How does a binder grip a surface where oily and charged side chains sit close together? This site on ribosome modulation factor mixes methionines and aromatic rings with arginines and glutamates, so a partner must cover nonpolar groups without stranding charges away from water.

The target sequence: MARDIKLGWDVESLNKAYRQGYMAAVMGMARERCPYRGEVVVAAWEAGWEDGEQALRQDAPGLSDRIA

The starting antibody Fv: VH: EVQLVESGGGLVQPGGSLRLSCAASGFTFSEFEMNWVRQAPGKGLEWVGEIFPDFLGSTTHYAESVKGRFTISRDDSKNSLYLQMNSLKTEDTAVYYCARLHSSGVKDLLPNYNKSPWGQGTTVTVSS VL: DIVMTQTPLSLSVTPGQPASISCKSSQSLLSSQGKNLLNWVLQKPGQSPQRLIYEASNRDSGVPDRFSGSGSGTDFTLKISRVEAEDVGVYYCMQDLKEPTFGQGTKLEIK

Predicted starting complex, target first:
Amino acid sequence: MARDIKLGWDVESLNKAYRQGYMAAVMGMARERCPYRGEVVVAAWEAGWEDGEQALRQDAPGLSDRIA
Amino acid sequence: EVQLVESGGGLVQPGGSLRLSCAASGFTFSEFEMNWVRQAPGKGLEWVGEIFPDFLGSTTHYAESVKGRFTISRDDSKNSLYLQMNSLKTEDTAVYYCARLHSSGVKDLLPNYNKSPWGQGTTVTVSS
Amino acid sequence: DIVMTQTPLSLSVTPGQPASISCKSSQSLLSSQGKNLLNWVLQKPGQSPQRLIYEASNRDSGVPDRFSGSGSGTDFTLKISRVEAEDVGVYYCMQDLKEPTFGQGTKLEIK
């Protein structure tokens, strides 16, 4: 995972994008509002977003319904 | 009360530069994506660009018409949004608004998240 | 970019009569969460724009119930059941699914 340089992203940058996607979902931002452009970093952000949305559904079902 | 107030507009020659400011109050500025929108005289609304919150990387996007010439920045400690305009052209003449355009989708639970405030606008005139 | 197309570009309406404005997008505005991310924005003469409708059909606080939004996917409509003098201005549809884009605007006047 440390050598994803040929795609223009390293592991630390992809982990950051994942965490940002997670926080975006928690804050109610739509999946489509991903700030990144580029297939790999978008995938990382969206994976975080999906995990964040799922966490909201588990911890606060009423809030998750409004977000979803 | 949620408010946005733009400043810094004025008359400038083609090729010149100008920096606009937008002061925010009444909401937690650091949590929101912010936008610049402009309106040329007698024309419709044109999106200029956006900047994401710092916790989302402060990523910016621009309309093609301004890309490379305009830069959006924010200072969350001052609740302020900025637009640096370089290499100005006569077609950049417009009223410039700062605005929150997106709802968060968490409308009834977080009342300030679903507002869409616009400022009063500041006028930029690019003319010889 | 998502292109937003409004019709008509101009309306002249007798007070008390209904008005209808169409907005079509070049691609679906339906989000992965099942929301149509289409907004209606009014700019009254001499004023800043203000949002009236978000997510296609939800009225913002303080917006009279004579305003209603409908539609899904690529086709959206704003209706005013009974036009009043204070409704004059330019109406824009705007999508916020991606980088925001506006329709050309529809100017509403009283006849």

Every complex here is a model, and every binding outcome is a prediction drawn from those models rather than a measurement. Residues are numbered sequentially along each chain; binder residues are marked heavy or light, and all others belong to the target. Each trial is compared with the parent, the best design so far, and only substitutions that rank better carry forward.

What does light S31Y do in CDR-L1, where the serine only grazes target E32?

It ranks far worse. The model cannot place the binder with confidence, so there are no reliable contacts to explain the drop.

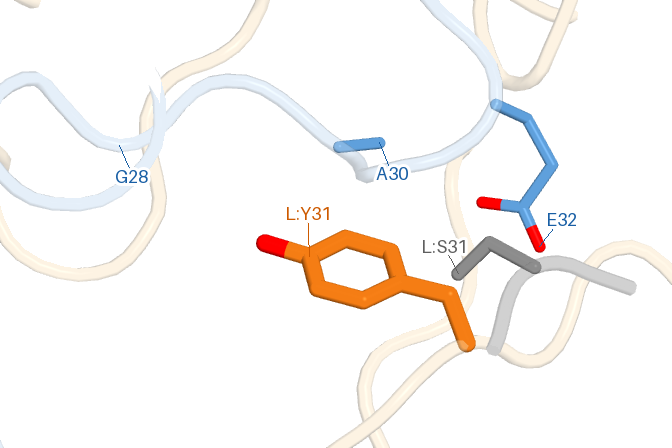
Light S31Y with target G28, A30 and E32; close-ups show the old side chain in gray, the new in orange and target residues in blue. Each close-up shows one of several predicted models, with close polar atoms joined by dashes; only those that persist from model to model count as bonds in the text.

Next door, light S32 makes a backbone hydrogen bond to target E32. How does light S32W fare?

Computed binding goes up, and this becomes the parent. The tryptophan keeps the backbone bond and lies against target R31 and W49, probably covering surface that serine cannot reach.

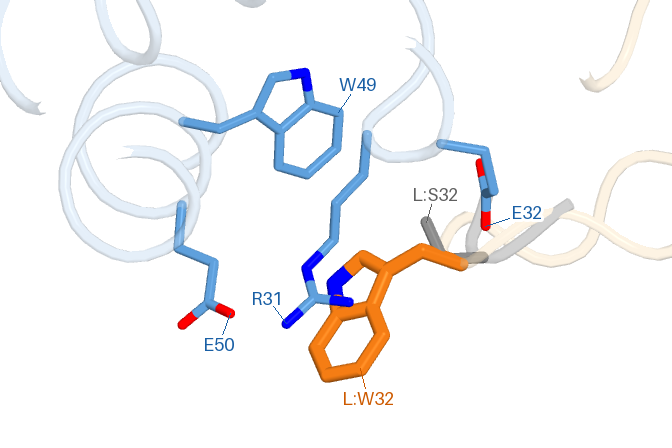
Light S32W with target R31, E32, W49 and E50.

In CDR-H2, heavy L56 rests against target Q20 and M29. What follows from heavy L56Y?

It is expected to hurt. Tyrosine touches target A24 and M29 and makes a backbone hydrogen bond to W45, but other binder residues lose contact with target M27, G28 and R33. The larger ring may unsettle its neighbors.

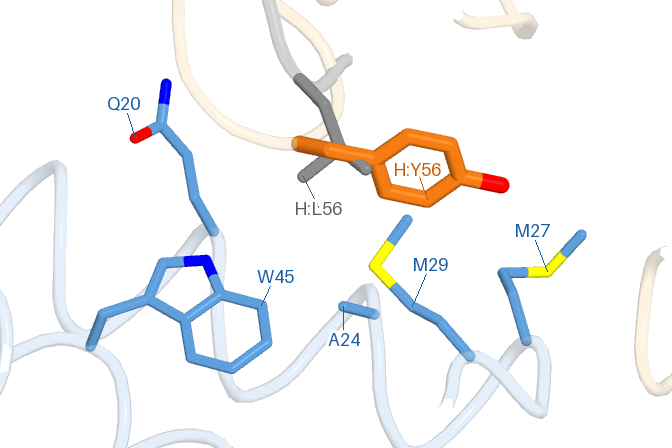
Heavy L56Y with target Q20, A24, M27, M29 and W45.

With light W32 in place, light S31 still just brushes target E32. What does light S31Y do in this parent?

Computed binding falls sharply. The tyrosine hydrogen-bonds to target R31 and E46, but the binder shifts, light W32 loses its backbone bond, and light Q33 leaves target W49. There seems to be too little room for a ring.

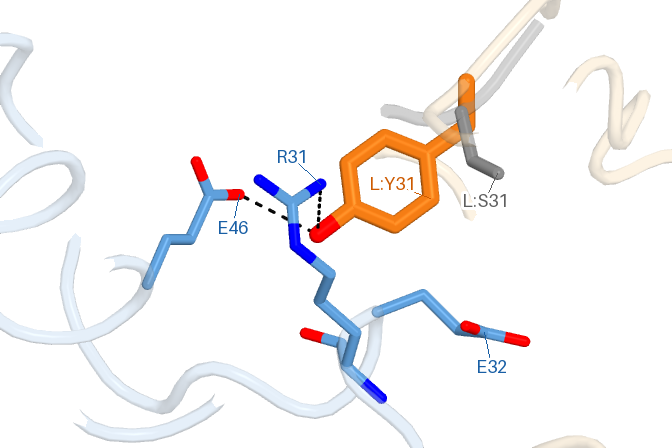
Light S31Y with target R31, E32 and E46, the old binder overlaid on the new pose.

Heavy E50, in CDR-H2, forms a salt bridge with target R33. Does shortening it, as heavy E50D, matter?

The rank hardly moves. Aspartate keeps the bridge, although heavy H102 trades target R33 for the backbone of G28. Either acid appears able to serve.

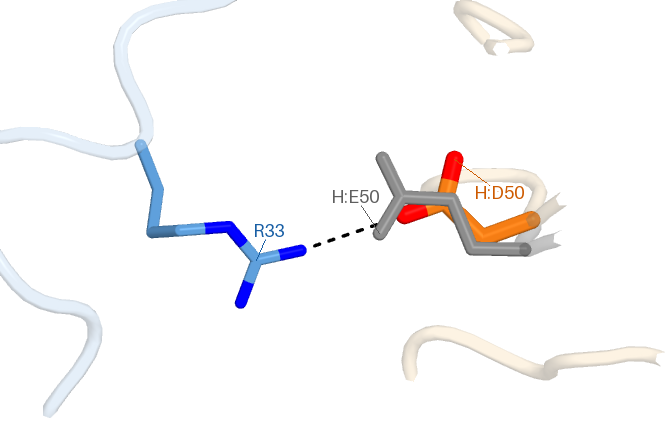
Heavy E50D with target R33.

In the same loop, heavy F55 lies on target M23, A24 and M27. What happens when heavy F55Y adds a hydroxyl?

The substitution is predicted to weaken binding. The ring keeps both methionines but cedes target A24 to heavy L56, suggesting that a polar tip fits this oily patch poorly.

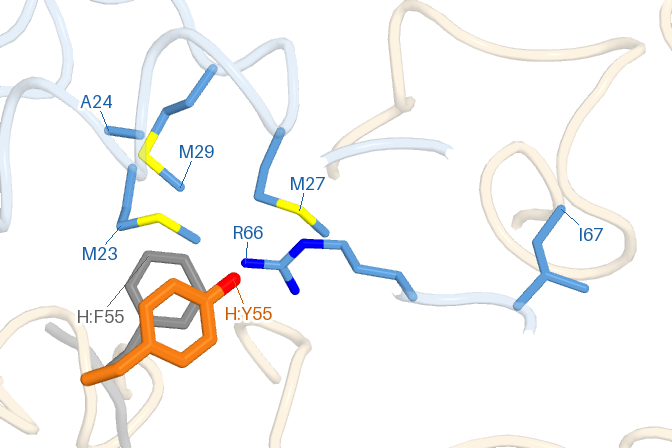
Heavy F55Y with target M23, A24, M27, M29, R66 and I67.

In CDR-L3, light D96 has only glancing contact with target R33. What about light D96L?

Computed binding holds about level. Leucine is just as marginal to the arginine, so the charge here probably contributes little.

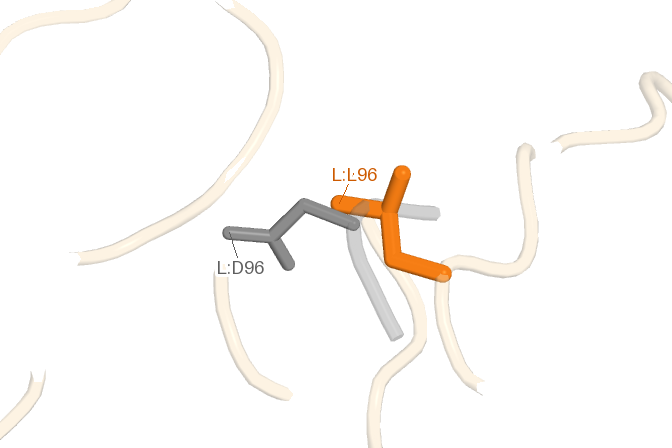
Light D96L, with no target residue near enough to draw.

What comes of heavy V106A in CDR-H3, where the valine touches target G28 and target L56?

It ranks about the same. Alanine only skims target G28 and I67, while heavy H61 gains a hydrogen bond to target R37. The valine's contacts may be minor, or that gain may offset their loss.

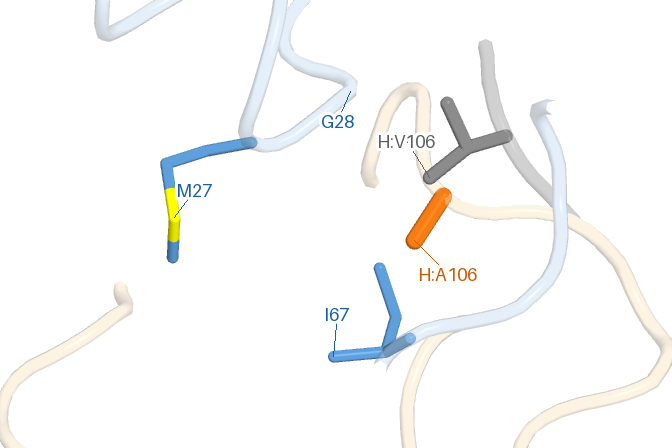
Heavy V106A with target M27, G28 and I67, the old binder overlaid on the new pose.

Heavy T59, in CDR-H2, sits against target P35. How does heavy T59M compare?

It is expected to help, and it joins the parent. Methionine reaches both target P35 and Y36, and heavy L56 now meets that proline too. A longer, flexible nonpolar chain likely fits these rings more fully.

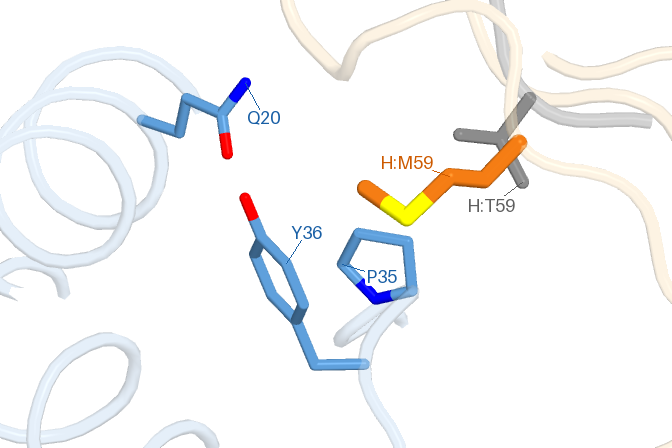
Heavy T59M with target Q20, P35 and Y36.

Heavy F55 now covers target M23, A24, M27 and M29, with a backbone hydrogen bond to Q20. What is the effect of heavy F55E?

It ranks far worse. Of those partners, glutamate keeps only target M27, and heavy L56 takes up part of the patch while losing target P35. As with tyrosine, polarity seems unwelcome, and here the ring is gone as well.

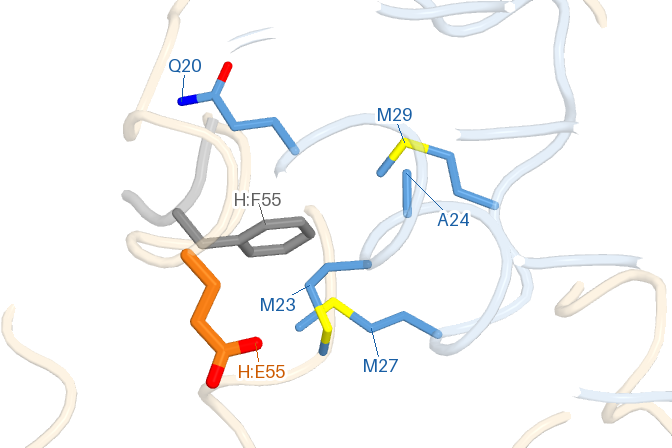
Heavy F55E with target Q20, M23, A24, M27 and M29.

In CDR-H1, heavy E31 leans on target M27. Does heavy E31N make a difference?

Predicted binding is essentially unchanged. Asparagine makes the same contact, which apparently needs no charge.

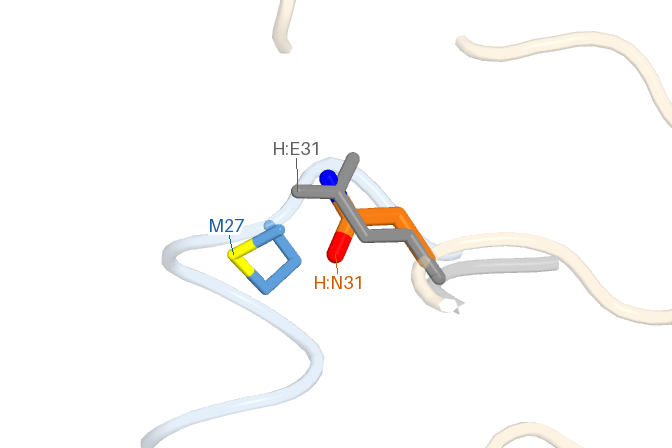
Heavy E31N with target M27.

Light K98, in CDR-L3, scarcely reaches target R33. What does light K98Y bring?

It ranks alongside the parent. Tyrosine touches target E32 and makes a backbone hydrogen bond to R33; the contacts do not explain why no gain follows.

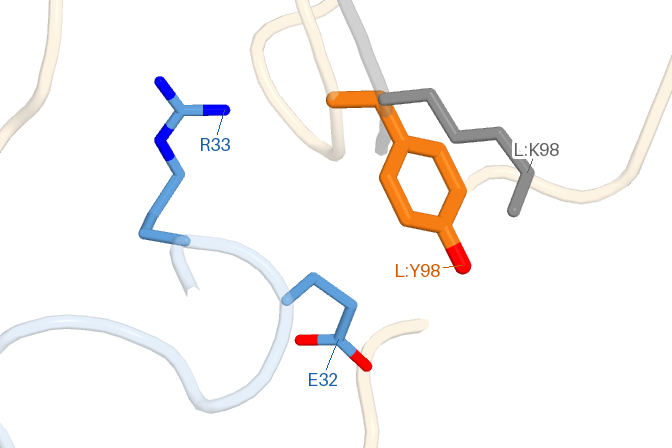
Light K98Y with target E32 and R33.

Light W32 lies against target R31, W49 and E50 and bonds through its backbone to E32. How does light W32N do?

Computed binding goes down. Asparagine hydrogen-bonds to target R31, but the ring's contacts vanish, and light Q33 and light L97 also lose contacts. Like serine, it is probably too small to cover this surface.

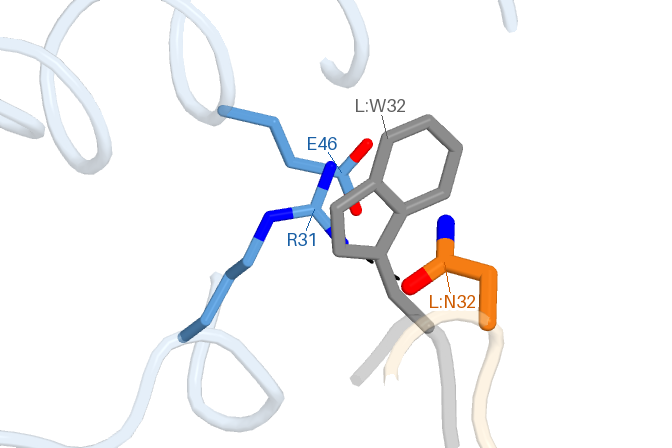
Light W32N with target R31 and E46, the old binder overlaid on the new pose.

Heavy E50 still pairs with target R33 in a salt bridge. Where does heavy E50W stand?

It ranks worse. Tryptophan only brushes target R33 and R37, and the bridge is gone. Since aspartate is tolerated here, the negative charge is probably what matters.

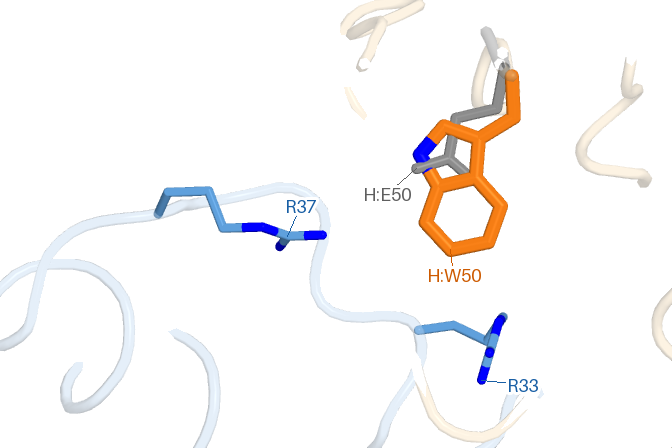
Heavy E50W with target R33 and R37.

Heavy G57, in CDR-H2, is only just in contact with target Q20. What happens with heavy G57D?

It ranks better and is carried forward. Aspartate forms a salt bridge with target K16 and a hydrogen bond to Q20, likely engaging polar partners that glycine leaves unused.

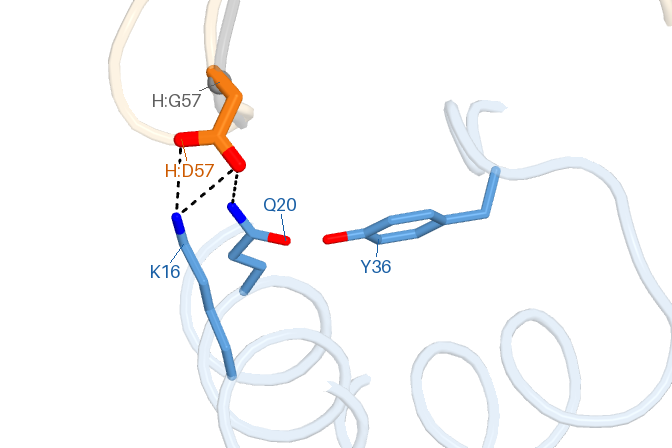
Heavy G57D with target K16, Q20 and Y36.

In the same loop, heavy F52 rests on target M29, R33 and P35. What does heavy F52Y do?

Computed binding stays about where it is, so the parent stands. Tyrosine keeps those contacts and adds hydrogen bonds to the side chain and backbone of target R33, while heavy H61 loses its bond to target R37. The gains and the loss may cancel.

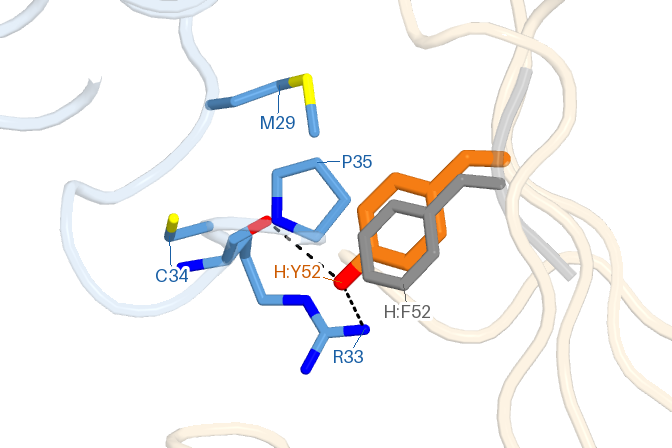
Heavy F52Y with target M29, R33, C34 and P35.

Which design ranks best overall?

It is the one carrying light S32W, heavy T59M and heavy G57D. It ranks far better than the start, and its interface is modelled with confidence.

Its sequence: VH: EVQLVESGGGLVQPGGSLRLSCAASGFTFSEFEMNWVRQAPGKGLEWVGEIFPDFLDSMTHYAESVKGRFTISRDDSKNSLYLQMNSLKTEDTAVYYCARLHSSGVKDLLPNYNKSPWGQGTTVTVSS VL: DIVMTQTPLSLSVTPGQPASISCKSSQSLLSWQGKNLLNWVLQKPGQSPQRLIYEASNRDSGVPDRFSGSGSGTDFTLKISRVEAEDVGVYYCMQDLKEPTFGQGTKLEIK

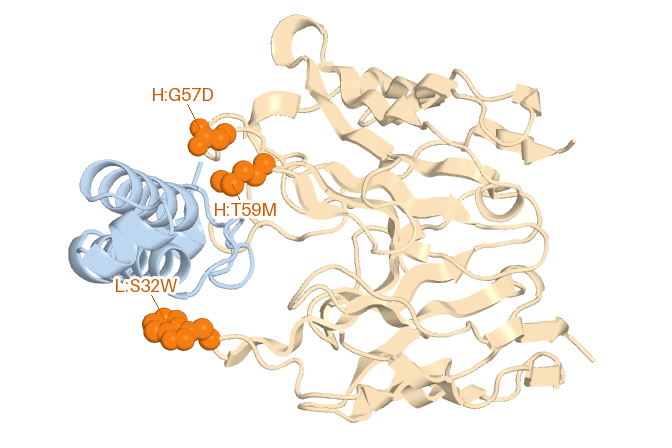
The whole final complex, with the target pale blue, the binder pale orange and the side chains that differ from the start as orange spheres.

What does this target want from a binder?

The predictions favor nonpolar cover from CDR-H2: phenylalanine at heavy 55 over target M23, A24, M27 and M29, leucine at heavy 56 beside it, and a long, flexible chain at heavy 59 against target P35 and Y36. At light 32 they favor a large aromatic ring across target R31, W49 and E50. They also favor acids facing the target's bases, with glutamate or aspartate at heavy 50 for target R33 and aspartate at heavy 57 for target K16. Heavy E33 and light E99 add modelled salt bridges to target R33 and R37, though no trial tests them.

Heavy positions 31, 52 and 106 and light positions 96 and 98 each tolerate the one substitution tried, and an added hydrogen bond does not guarantee a better rank. The predictions argue against a hydroxyl or a negative charge at heavy 55, a small polar residue at light 32, trading the acid at heavy 50 for bulk, and tyrosine at heavy 56 or, especially, at light 31.